The ribosomal protein bL21, part of the bacterial large subunit, posed a problem of mixed chemistry. The site was built mostly from β-strands, with exposed phenylalanines and aliphatic side chains lying among lysines and polar groups. A binder had to cover the nonpolar surface while accommodating both the charges and the backbone of those strands. Everything said here about structures and binding comes from computational predictions, not measurements.

Target sequence: MFAIIELGAKQFKVSPDQVFVAEKTGNTVGSTVETKVLLLSDNNKVNIGSPALSGAKVTLKVLEDCKGEKIHGFKYKKRKNYKKSWGHRQQLQKLQVVSISG

Starting nanobody sequence: QVQLVESGGGSVQAGGSLRLSCAASGQTFSIDFMGWFRQAPGKEREGVAALDLDDGKTYYADSVKGRFTVSLDNAKNTVYLQMNSLKPEDTALYYCAAAVSRTLRRGVTTAELYWGQGTQVTVSA

Predicted complex (target, then binder):
Amino acid sequence: MFAIIELGAKQFKVSPDQVFVAEKTGNTVGSTVETKVLLLSDNNKVNIGSPALSGAKVTLKVLEDCKGEKIHGFKYKKRKNYKKSWGHRQQLQKLQVVSISG
Amino acid sequence: QVQLVESGGGSVQAGGSLRLSCAASGQTFSIDFMGWFRQAPGKEREGVAALDLDDGKTYYADSVKGRFTVSLDNAKNTVYLQMNSLKPEDTALYYCAAAVSRTLRRGVTTAELYWGQGTQVTVSA
Repeated sequence: MFAIIELGAKQFKVSPDQVFVAEKTGNTVGSTVETKVLLLSDNNKVNIGSPALSGAKVTLKVLEDCKGEKIHGFKYKKRKNYKKSWGHRQQLQKLQVVSISG
Repeated sequence: QVQLVESGGGSVQAGGSLRLSCAASGQTFSIDFMGWFRQAPGKEREGVAALDLDDGKTYYADSVKGRFTVSLDNAKNTVYLQMNSLKPEDTALYYCAAAVSRTLRRGVTTAELYWGQGTQVTVSA
């Protein structure tokens, strides 16, 4: 069993109990998030929705805030494809799939 | 990283057939899902067909069952969508998607889909 969900501007393939990271969506640690389901695989049946499956829900729990790897720029070094990344890290949240229903 | 390139789109008359291809390149050994989605003008993106690479099962939207077939050529890292008995309502931009399952840290995996650029399918009455 798995689902394709939309969270923010991105899509994810998730399975029951899976832990993954995504960009923050404004939810606090310990809260739960319900997502739009684009595809649900359930015992050899695929329920593919447009715009959303009736009765299909994926619930995520926000486990912790975290940050992505710091990307080092070579701002004062002469290198091809120079990029600035000083002090900037992607704002992420660690999420767990707590239920997939539909 | 995984790159996906779709091909095979075009214009056909109702009742016709097309075969879409999606070639995967890059770090393809970790792909555990490939699927086809479509987006018609003014509508949300919807799933069409999917292939679970772990058990080989295929899945289809009710609107395409019996008309579309998804298959995989492992040697070429290419998934196909054979579309038969096409209808005007099948007109859409068709996207290939793939999921890569990689361990980032103990107990934490990636889950994000990678997408191709899309290939246009137009079915005239």

Residues are numbered sequentially along each chain, without an antibody numbering scheme. In the starting model, the binder's CDR3 made backbone hydrogen bonds to target Gln11, Lys13 and Val19, while CDR1, CDR2 and the framework met the surface around target Phe2, Ile4 and Ile48. Each variant was made from the baseline, the best design up to that point, and compared with it.

## Variant 1: Tyr59Lys

The Tyr59Lys variant looked like a better predicted binder than the starting design. In CDR2, Tyr59 had rested against target Phe2 and Val46. The lysine gave up Phe2, kept Val46, reached Ile48 and formed a hydrogen bond with target Ser41. A flexible hydrocarbon stem with a polar tip probably suited this partly polar patch better than an aromatic ring. Lys59 was carried forward.

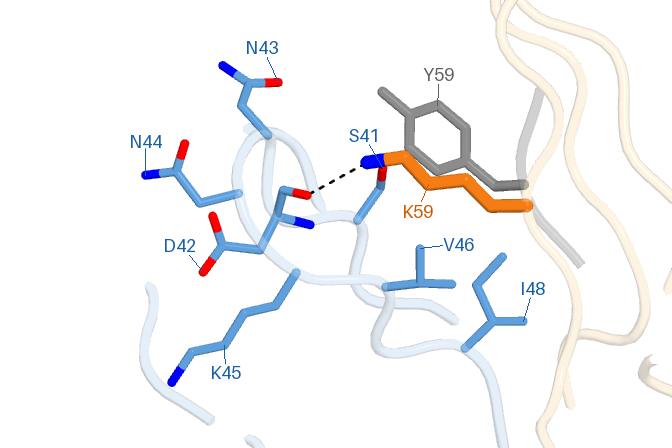
Tyr59Lys near target Ser41, Val46 and Ile48, with the old side chain gray, the new one orange and target residues blue. The close-ups each come from a single predicted structure, whose polar contacts are dashed; the text goes by what most predictions agree on, which may be fewer bonds.

## Variant 2: Asp52Tyr

In the model, Asp52Tyr appeared to leave the binder worse at binding the target. Asp52 in CDR2 had only grazed target Phe2. The tyrosine made fuller contact with that ring, but binder Phe33 lost its contact with target Ile4. The added bulk may have disturbed existing packing, and Asp52 stayed.

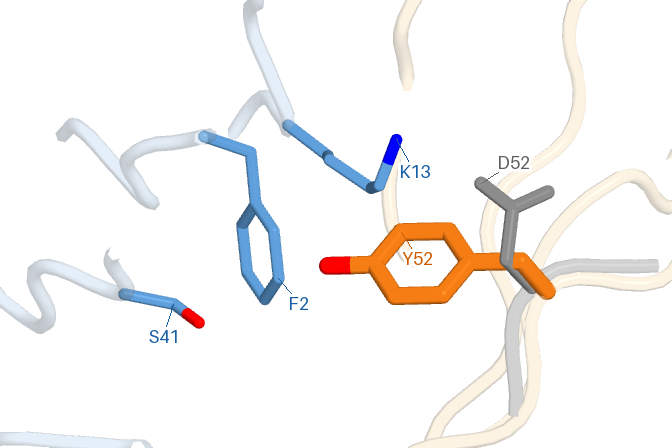
Asp52Tyr with target Phe2, Lys13 and Ser41, the old binder overlaid on the new pose.

## Variant 3: Leu113Ile

Leu113Ile, placed in the baseline, shifted predicted binding unfavorably. Leu113 in CDR3 had nestled among target Ile4, Gln11, Phe12 and Lys13. Isoleucine kept the backbone hydrogen bond to Gln11 but no longer touched Lys13. In the framework, Phe37 lost target Leu39 while Glu44 gained Pro51. Since the two side chains are similarly hydrophobic, the likely fault was shape, with isoleucine branching closer to the backbone. Leucine was retained.

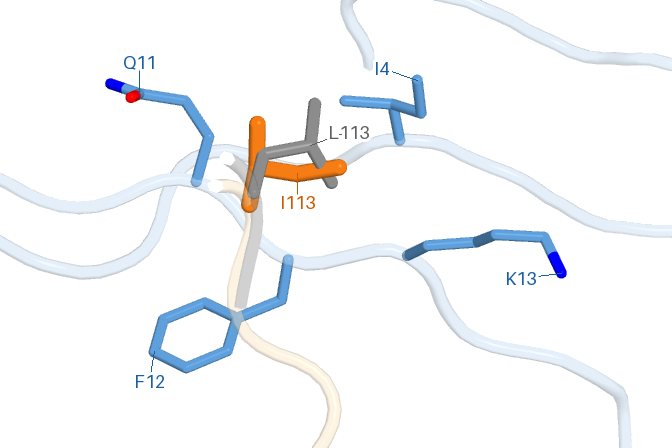
Leu113Ile among target Ile4, Gln11, Phe12 and Lys13.

## Variant 4: Val108Thr

The Val108Thr variant was predicted to bind less well than the baseline. Val108 in CDR3 had lain against target Val19 and Phe20, whereas threonine held only Phe20. The swap replaces a methyl with a hydroxyl at nearly constant size, so this spot seemed to prefer a nonpolar group. Valine remained.

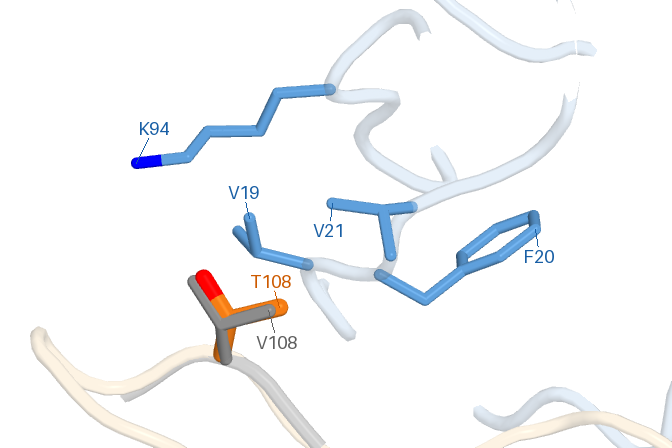
Val108Thr near target Val19, Phe20 and Val21.

## Variant 5: Phe33Leu + Ala50Thr + Ala99Gly

Together, Phe33Leu + Ala50Thr + Ala99Gly appeared to make the modelled binder worse. In CDR1, Leu33 kept target Phe2 and Lys13 but missed Ile4. In CDR2, Ala50 had brushed target Leu39 and Ile48, and Thr50 brushed only Leu39. In CDR3, Gly99 lacked the alanine's contact with Lys13, and Val108 also lost target Phe20. Thinner nonpolar packing was a plausible cause, though no single mutation could be blamed. None was kept.

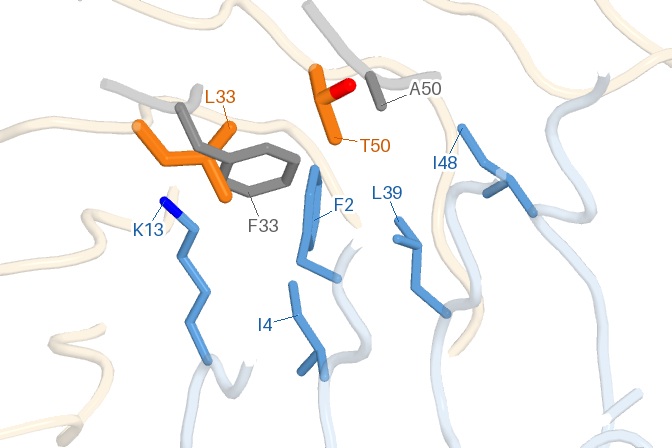
Phe33Leu and Ala50Thr with target Phe2, Ile4, Lys13, Leu39 and Ile48.

## Variant 6: Asp32Glu

Introducing Asp32Glu moved predicted binding in a favorable direction. Asp32 in CDR1 had formed a salt bridge with target Lys13, and the longer glutamate preserved it while also lying against the lysine. CDR3 adjusted too: Val108 gained target Val21, and Thr110 gained Phe12 and Phe20, while Thr109 lost its hydrogen bond to Gln18 and Leu113 lost Lys13. The benefit could have come from the extra reach or from this resettling. Glu32 joined the baseline.

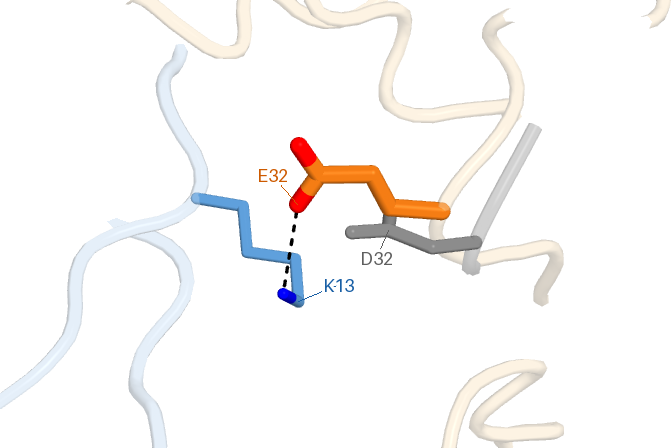
Asp32Glu beside target Lys13.

## Variant 7: Glu112Asp

The Glu112Asp variant looked like a far worse binder than the baseline in the prediction. Glu112 in CDR3 had lain along target Lys10 and Phe12 and formed a salt bridge with Lys10. With aspartate, the binder could not be placed reliably, so there were no new contacts to interpret. The charge was unchanged, which suggested that glutamate's additional methylene mattered for reach and packing. Glu112 stayed.

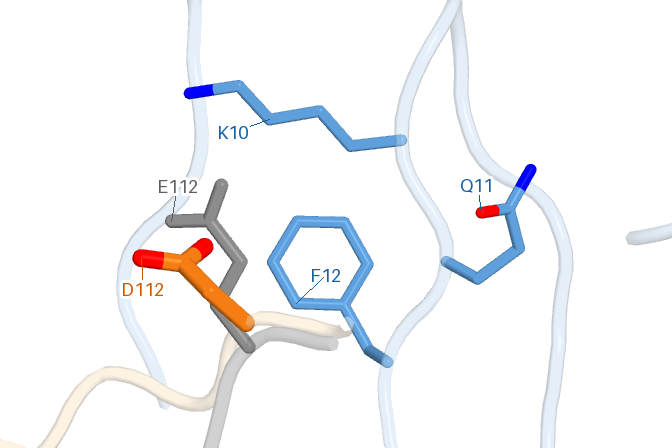
Glu112Asp with target Lys10, Gln11 and Phe12.

## Variant 8: Ala111Ser

In the model, Ala111Ser left the binder no better or worse. This CDR3 position kept its backbone hydrogen bond to target Lys13, and both the serine and binder Leu113 gained contact with that lysine. A small hydroxyl was apparently tolerated, but the baseline kept alanine.

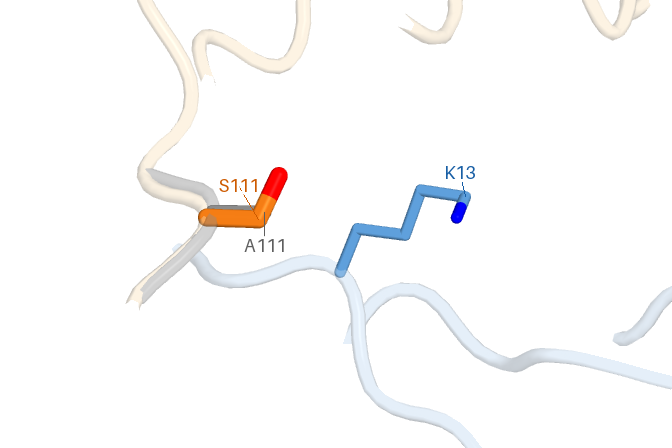
Ala111Ser beside target Lys13.

## Variant 9: Thr109Ile

Thr109Ile left predicted binding about where it was. In this baseline, Thr109 of CDR3 only skimmed target Gln18, Val19 and Phe20. Ile109 made a hydrogen bond to Gln18 through its backbone, which needs no particular side chain and may explain the indifference. The mutation was not adopted.

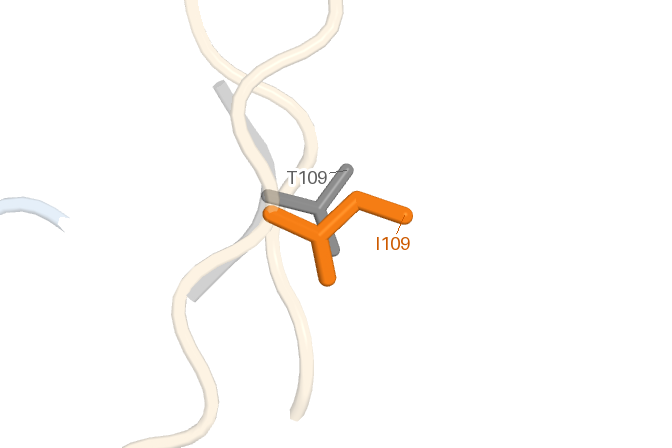
Thr109Ile, with no target residue close enough to be drawn.

## Variant 10: Leu113Glu

The Leu113Glu variant was predicted to be a far poorer binder than the baseline. Leucine had fitted against target Ile4, Gln11 and Phe12, with a backbone hydrogen bond to Gln11. Glutamate yielded no dependable model of the complex. Stripping water from a carboxylate to seat it in these largely nonpolar surroundings was probably too costly, and Leu113 remained.

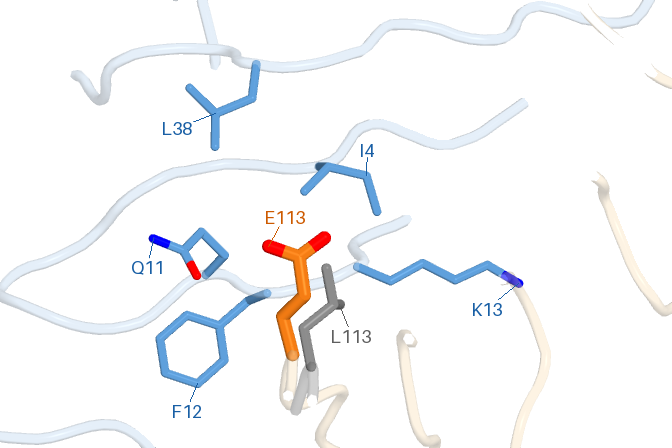
Leu113Glu with target Ile4, Gln11, Phe12, Lys13 and Leu38.

## Variant 11: Thr110Asn

Thr110Asn appeared neither to help nor to hurt modelled binding. In CDR3, asparagine kept threonine's hydrogen bond to the backbone of target Val21 but gave up contact with Phe12 and Phe20. Binder Ala111 and Leu113 gained target Lys13, Trp115 gained Leu38, and Val108 lost Val21. These changes may have cancelled out, and the baseline stood.

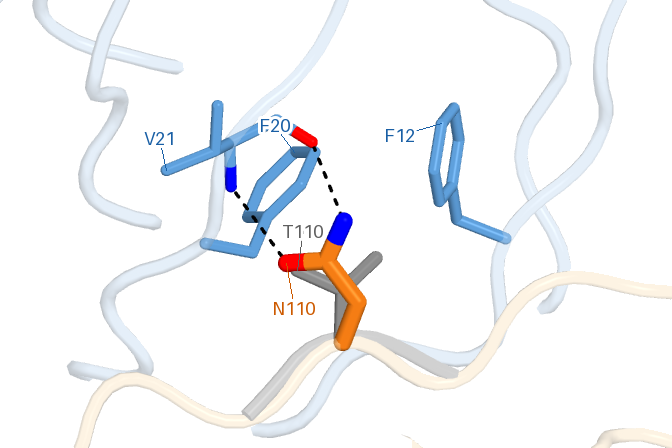
Thr110Asn near target Phe12, Phe20 and Val21.

## Variant 12: Glu32Asn + Gly56Asp + Thr109Ile

Glu32Asn + Gly56Asp + Thr109Ile shifted predicted binding sharply for the worse. Asn32 traded the salt bridge and packing with target Lys13 for a backbone hydrogen bond to it. Position 56 in CDR2 stayed clear of the target, and Ile109, like threonine, made only glancing contacts. Binder Leu113 gained Lys13, but Leu104 lost target Val21 and Thr110 lost Phe12 and Phe20. Losing the charge pair while CDR3 loosened may have been responsible, but the effects could not be separated. All three were discarded.

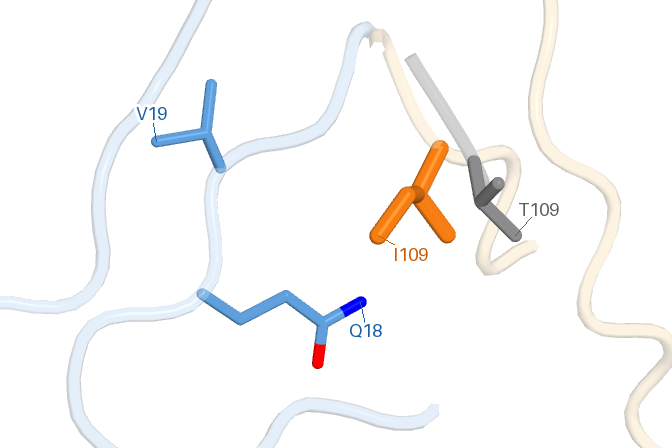
Thr109Ile near target Gln18 and Val19.

## Variant 13: Glu32Asn + Thr110Asn + Ala111Ser

The Glu32Asn + Thr110Asn + Ala111Ser variant looked like a better predicted binder than the baseline. Asn32 lost the salt bridge and only just reached target Lys13, while Ser111 and Leu113 gained contact with that lysine. Asn110 left target Phe12 and Phe20 but lay against Val21, which binder Val108 released, and kept the hydrogen bond to its backbone. Thr109 regained its backbone pairing with target Val19.

Thr110Asn and Ala111Ser had each been neutral alone, and Glu32Asn had appeared in a far worse variant, so the gain belonged to the combination. A better-seated CDR3 may have made the salt bridge from position 32 dispensable. All three were carried forward.

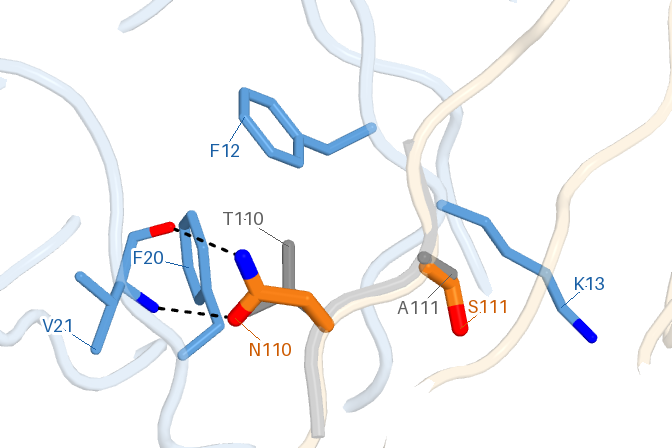
Thr110Asn and Ala111Ser with target Phe12, Lys13, Phe20 and Val21.

## Variant 14: Lys57Arg

In the model, Lys57Arg made no clear difference to binding. Lys57 in CDR2 had no lasting contact in this baseline, and arginine merely brushed target Asn43. Exchanging positive side chains at the rim probably changed little, and lysine stayed.

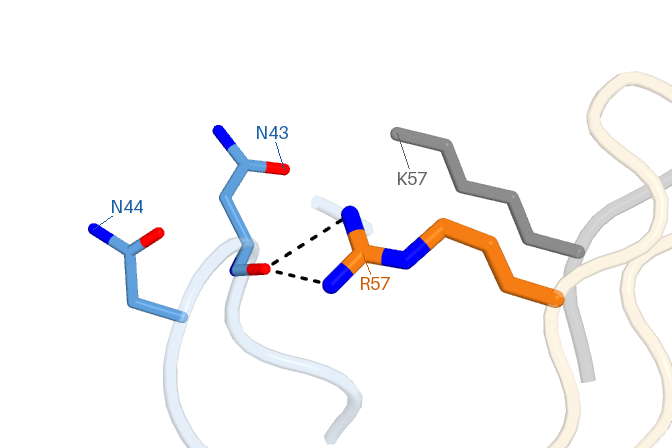
Lys57Arg near target Asn43 and Asn44.

## Variant 15: Gly56Asp

Placed in the baseline alone, Gly56Asp left predicted binding essentially unchanged. Neither residue engaged the target. This made the aspartate an unlikely sole cause of the drop in variant 12, although the background differed. Glycine was kept.

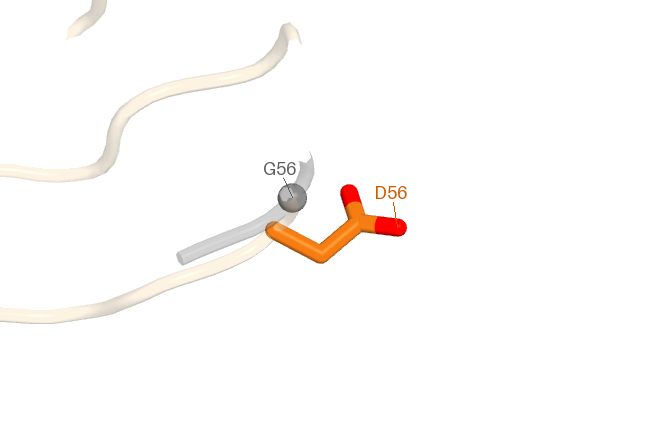
Gly56Asp, with no target residue near enough to be shown.

## Variant 16: Leu113Asp

The Leu113Asp variant looked like a far worse predicted binder than the baseline. Leucine had contacted target Ile4, Gln11, Phe12 and Lys13, and with aspartate no trustworthy binding arrangement emerged. As with glutamate, the nearby lysine apparently could not compensate for a charge in this nonpolar niche. Leu113 was retained.

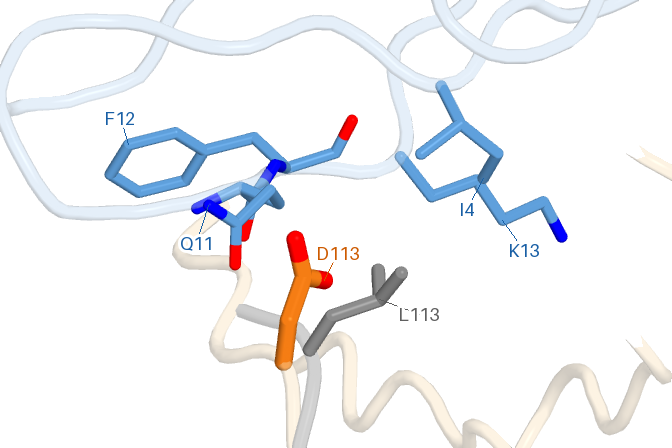
Leu113Asp with target Ile4, Gln11, Phe12 and Lys13, the variant overlaid on the earlier design's pose.

## Variant 17: Lys57Arg + Arg102Ile + Thr109Ile

Lys57Arg + Arg102Ile + Thr109Ile appeared to leave modelled binding no better or worse. Arg57 formed a hydrogen bond to the backbone of target Asn43, and position 102 in CDR3 remained out of contact. Ile109 lost the backbone hydrogen bonds to target Gln18 and Val19. Elsewhere, binder Asn32 gained a hydrogen bond to Lys13, Val108 lost Val19, Glu112 lost packing against Lys10, and Arg105 approached the like-charged target Arg89. Gains and losses may have balanced, and none of the mutations was adopted.

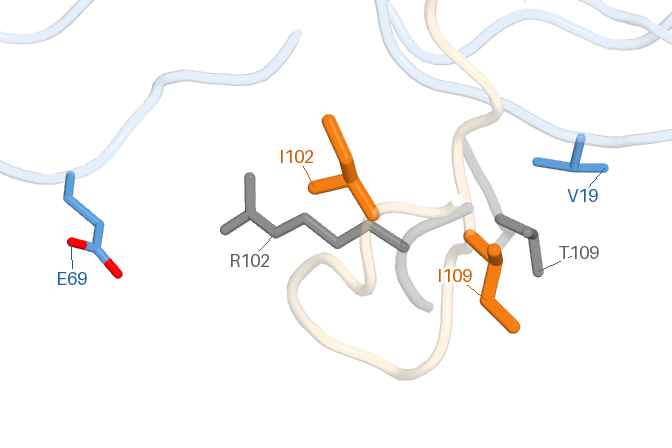
Thr109Ile and Arg102Ile with target Val19 and Glu69.

## Variant 18: Gly107Arg

Gly107Arg did not appreciably shift predicted binding. Gly107 in CDR3 had lightly touched target Val19, while arginine made no persistent contact, presumably facing solvent. Glycine remained.

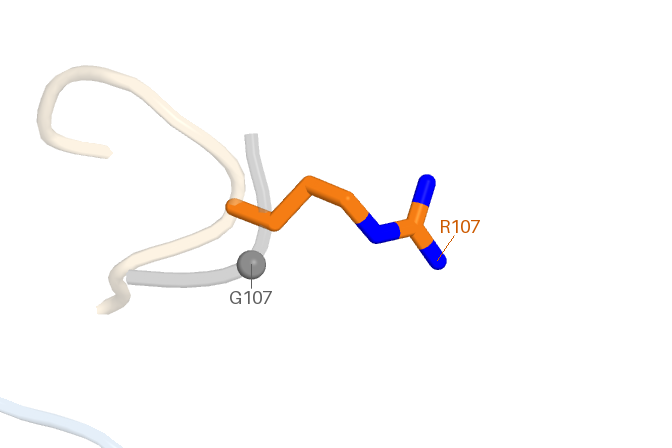
Gly107Arg, with no target residue close enough to appear.

## The resulting design

The best design was variant 13, which differed from the start by Asp32Asn + Tyr59Lys + Thr110Asn + Ala111Ser. It was predicted to bind far better than the starting nanobody, with a confidently modelled interface.

Final sequence: QVQLVESGGGSVQAGGSLRLSCAASGQTFSINFMGWFRQAPGKEREGVAALDLDDGKTKYADSVKGRFTVSLDNAKNTVYLQMNSLKPEDTALYYCAAAVSRTLRRGVTNSELYWGQGTQVTVSA

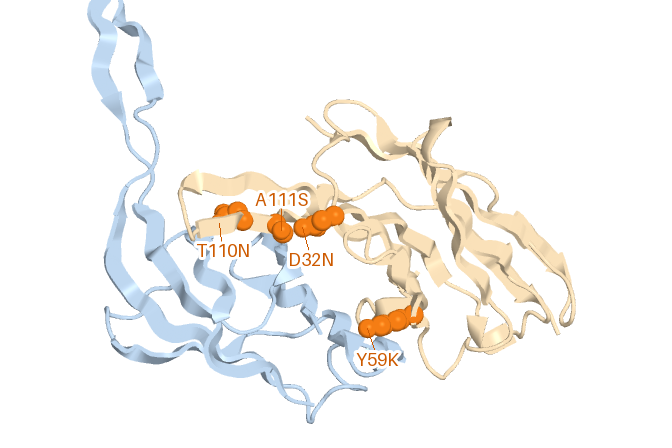
The whole final complex, with the target pale blue, the binder pale orange and side chains that differ from the start as orange spheres.

## What the target asks of a binder

The predictions favored a CDR3 that paired its backbone with the target's strands, joining binder positions 109, 111 and 113 to target Val19, Lys13 and Gln11. Along it, they preferred nonpolar valine at 108 against target Val19 and Phe20, glutamate at 112 long enough to reach Lys10, and leucine at 113 beside Ile4 and Phe12.

Outside CDR3, they favored lysine at 59, combining nonpolar contact with a hydrogen bond to target Ser41. Binder Phe33 covered target Phe2, Ile4 and Lys13, though it was never mutated alone. Polar Asn32, Asn110 and Ser111 were favored as a set, and in that design target Lys13 had a salt bridge with binder Asp54, an untested position. Binder positions 56, 57 and 107 and the side chain at 109 tolerated the substitutions tried singly, without gain.

The predictions argued most strongly against an acidic residue at 113, a shortened acid at 112, and Glu32Asn + Gly56Asp + Thr109Ile together. They also disfavored isoleucine at 113, threonine at 108, tyrosine at 52, and Phe33Leu + Ala50Thr + Ala99Gly as a group.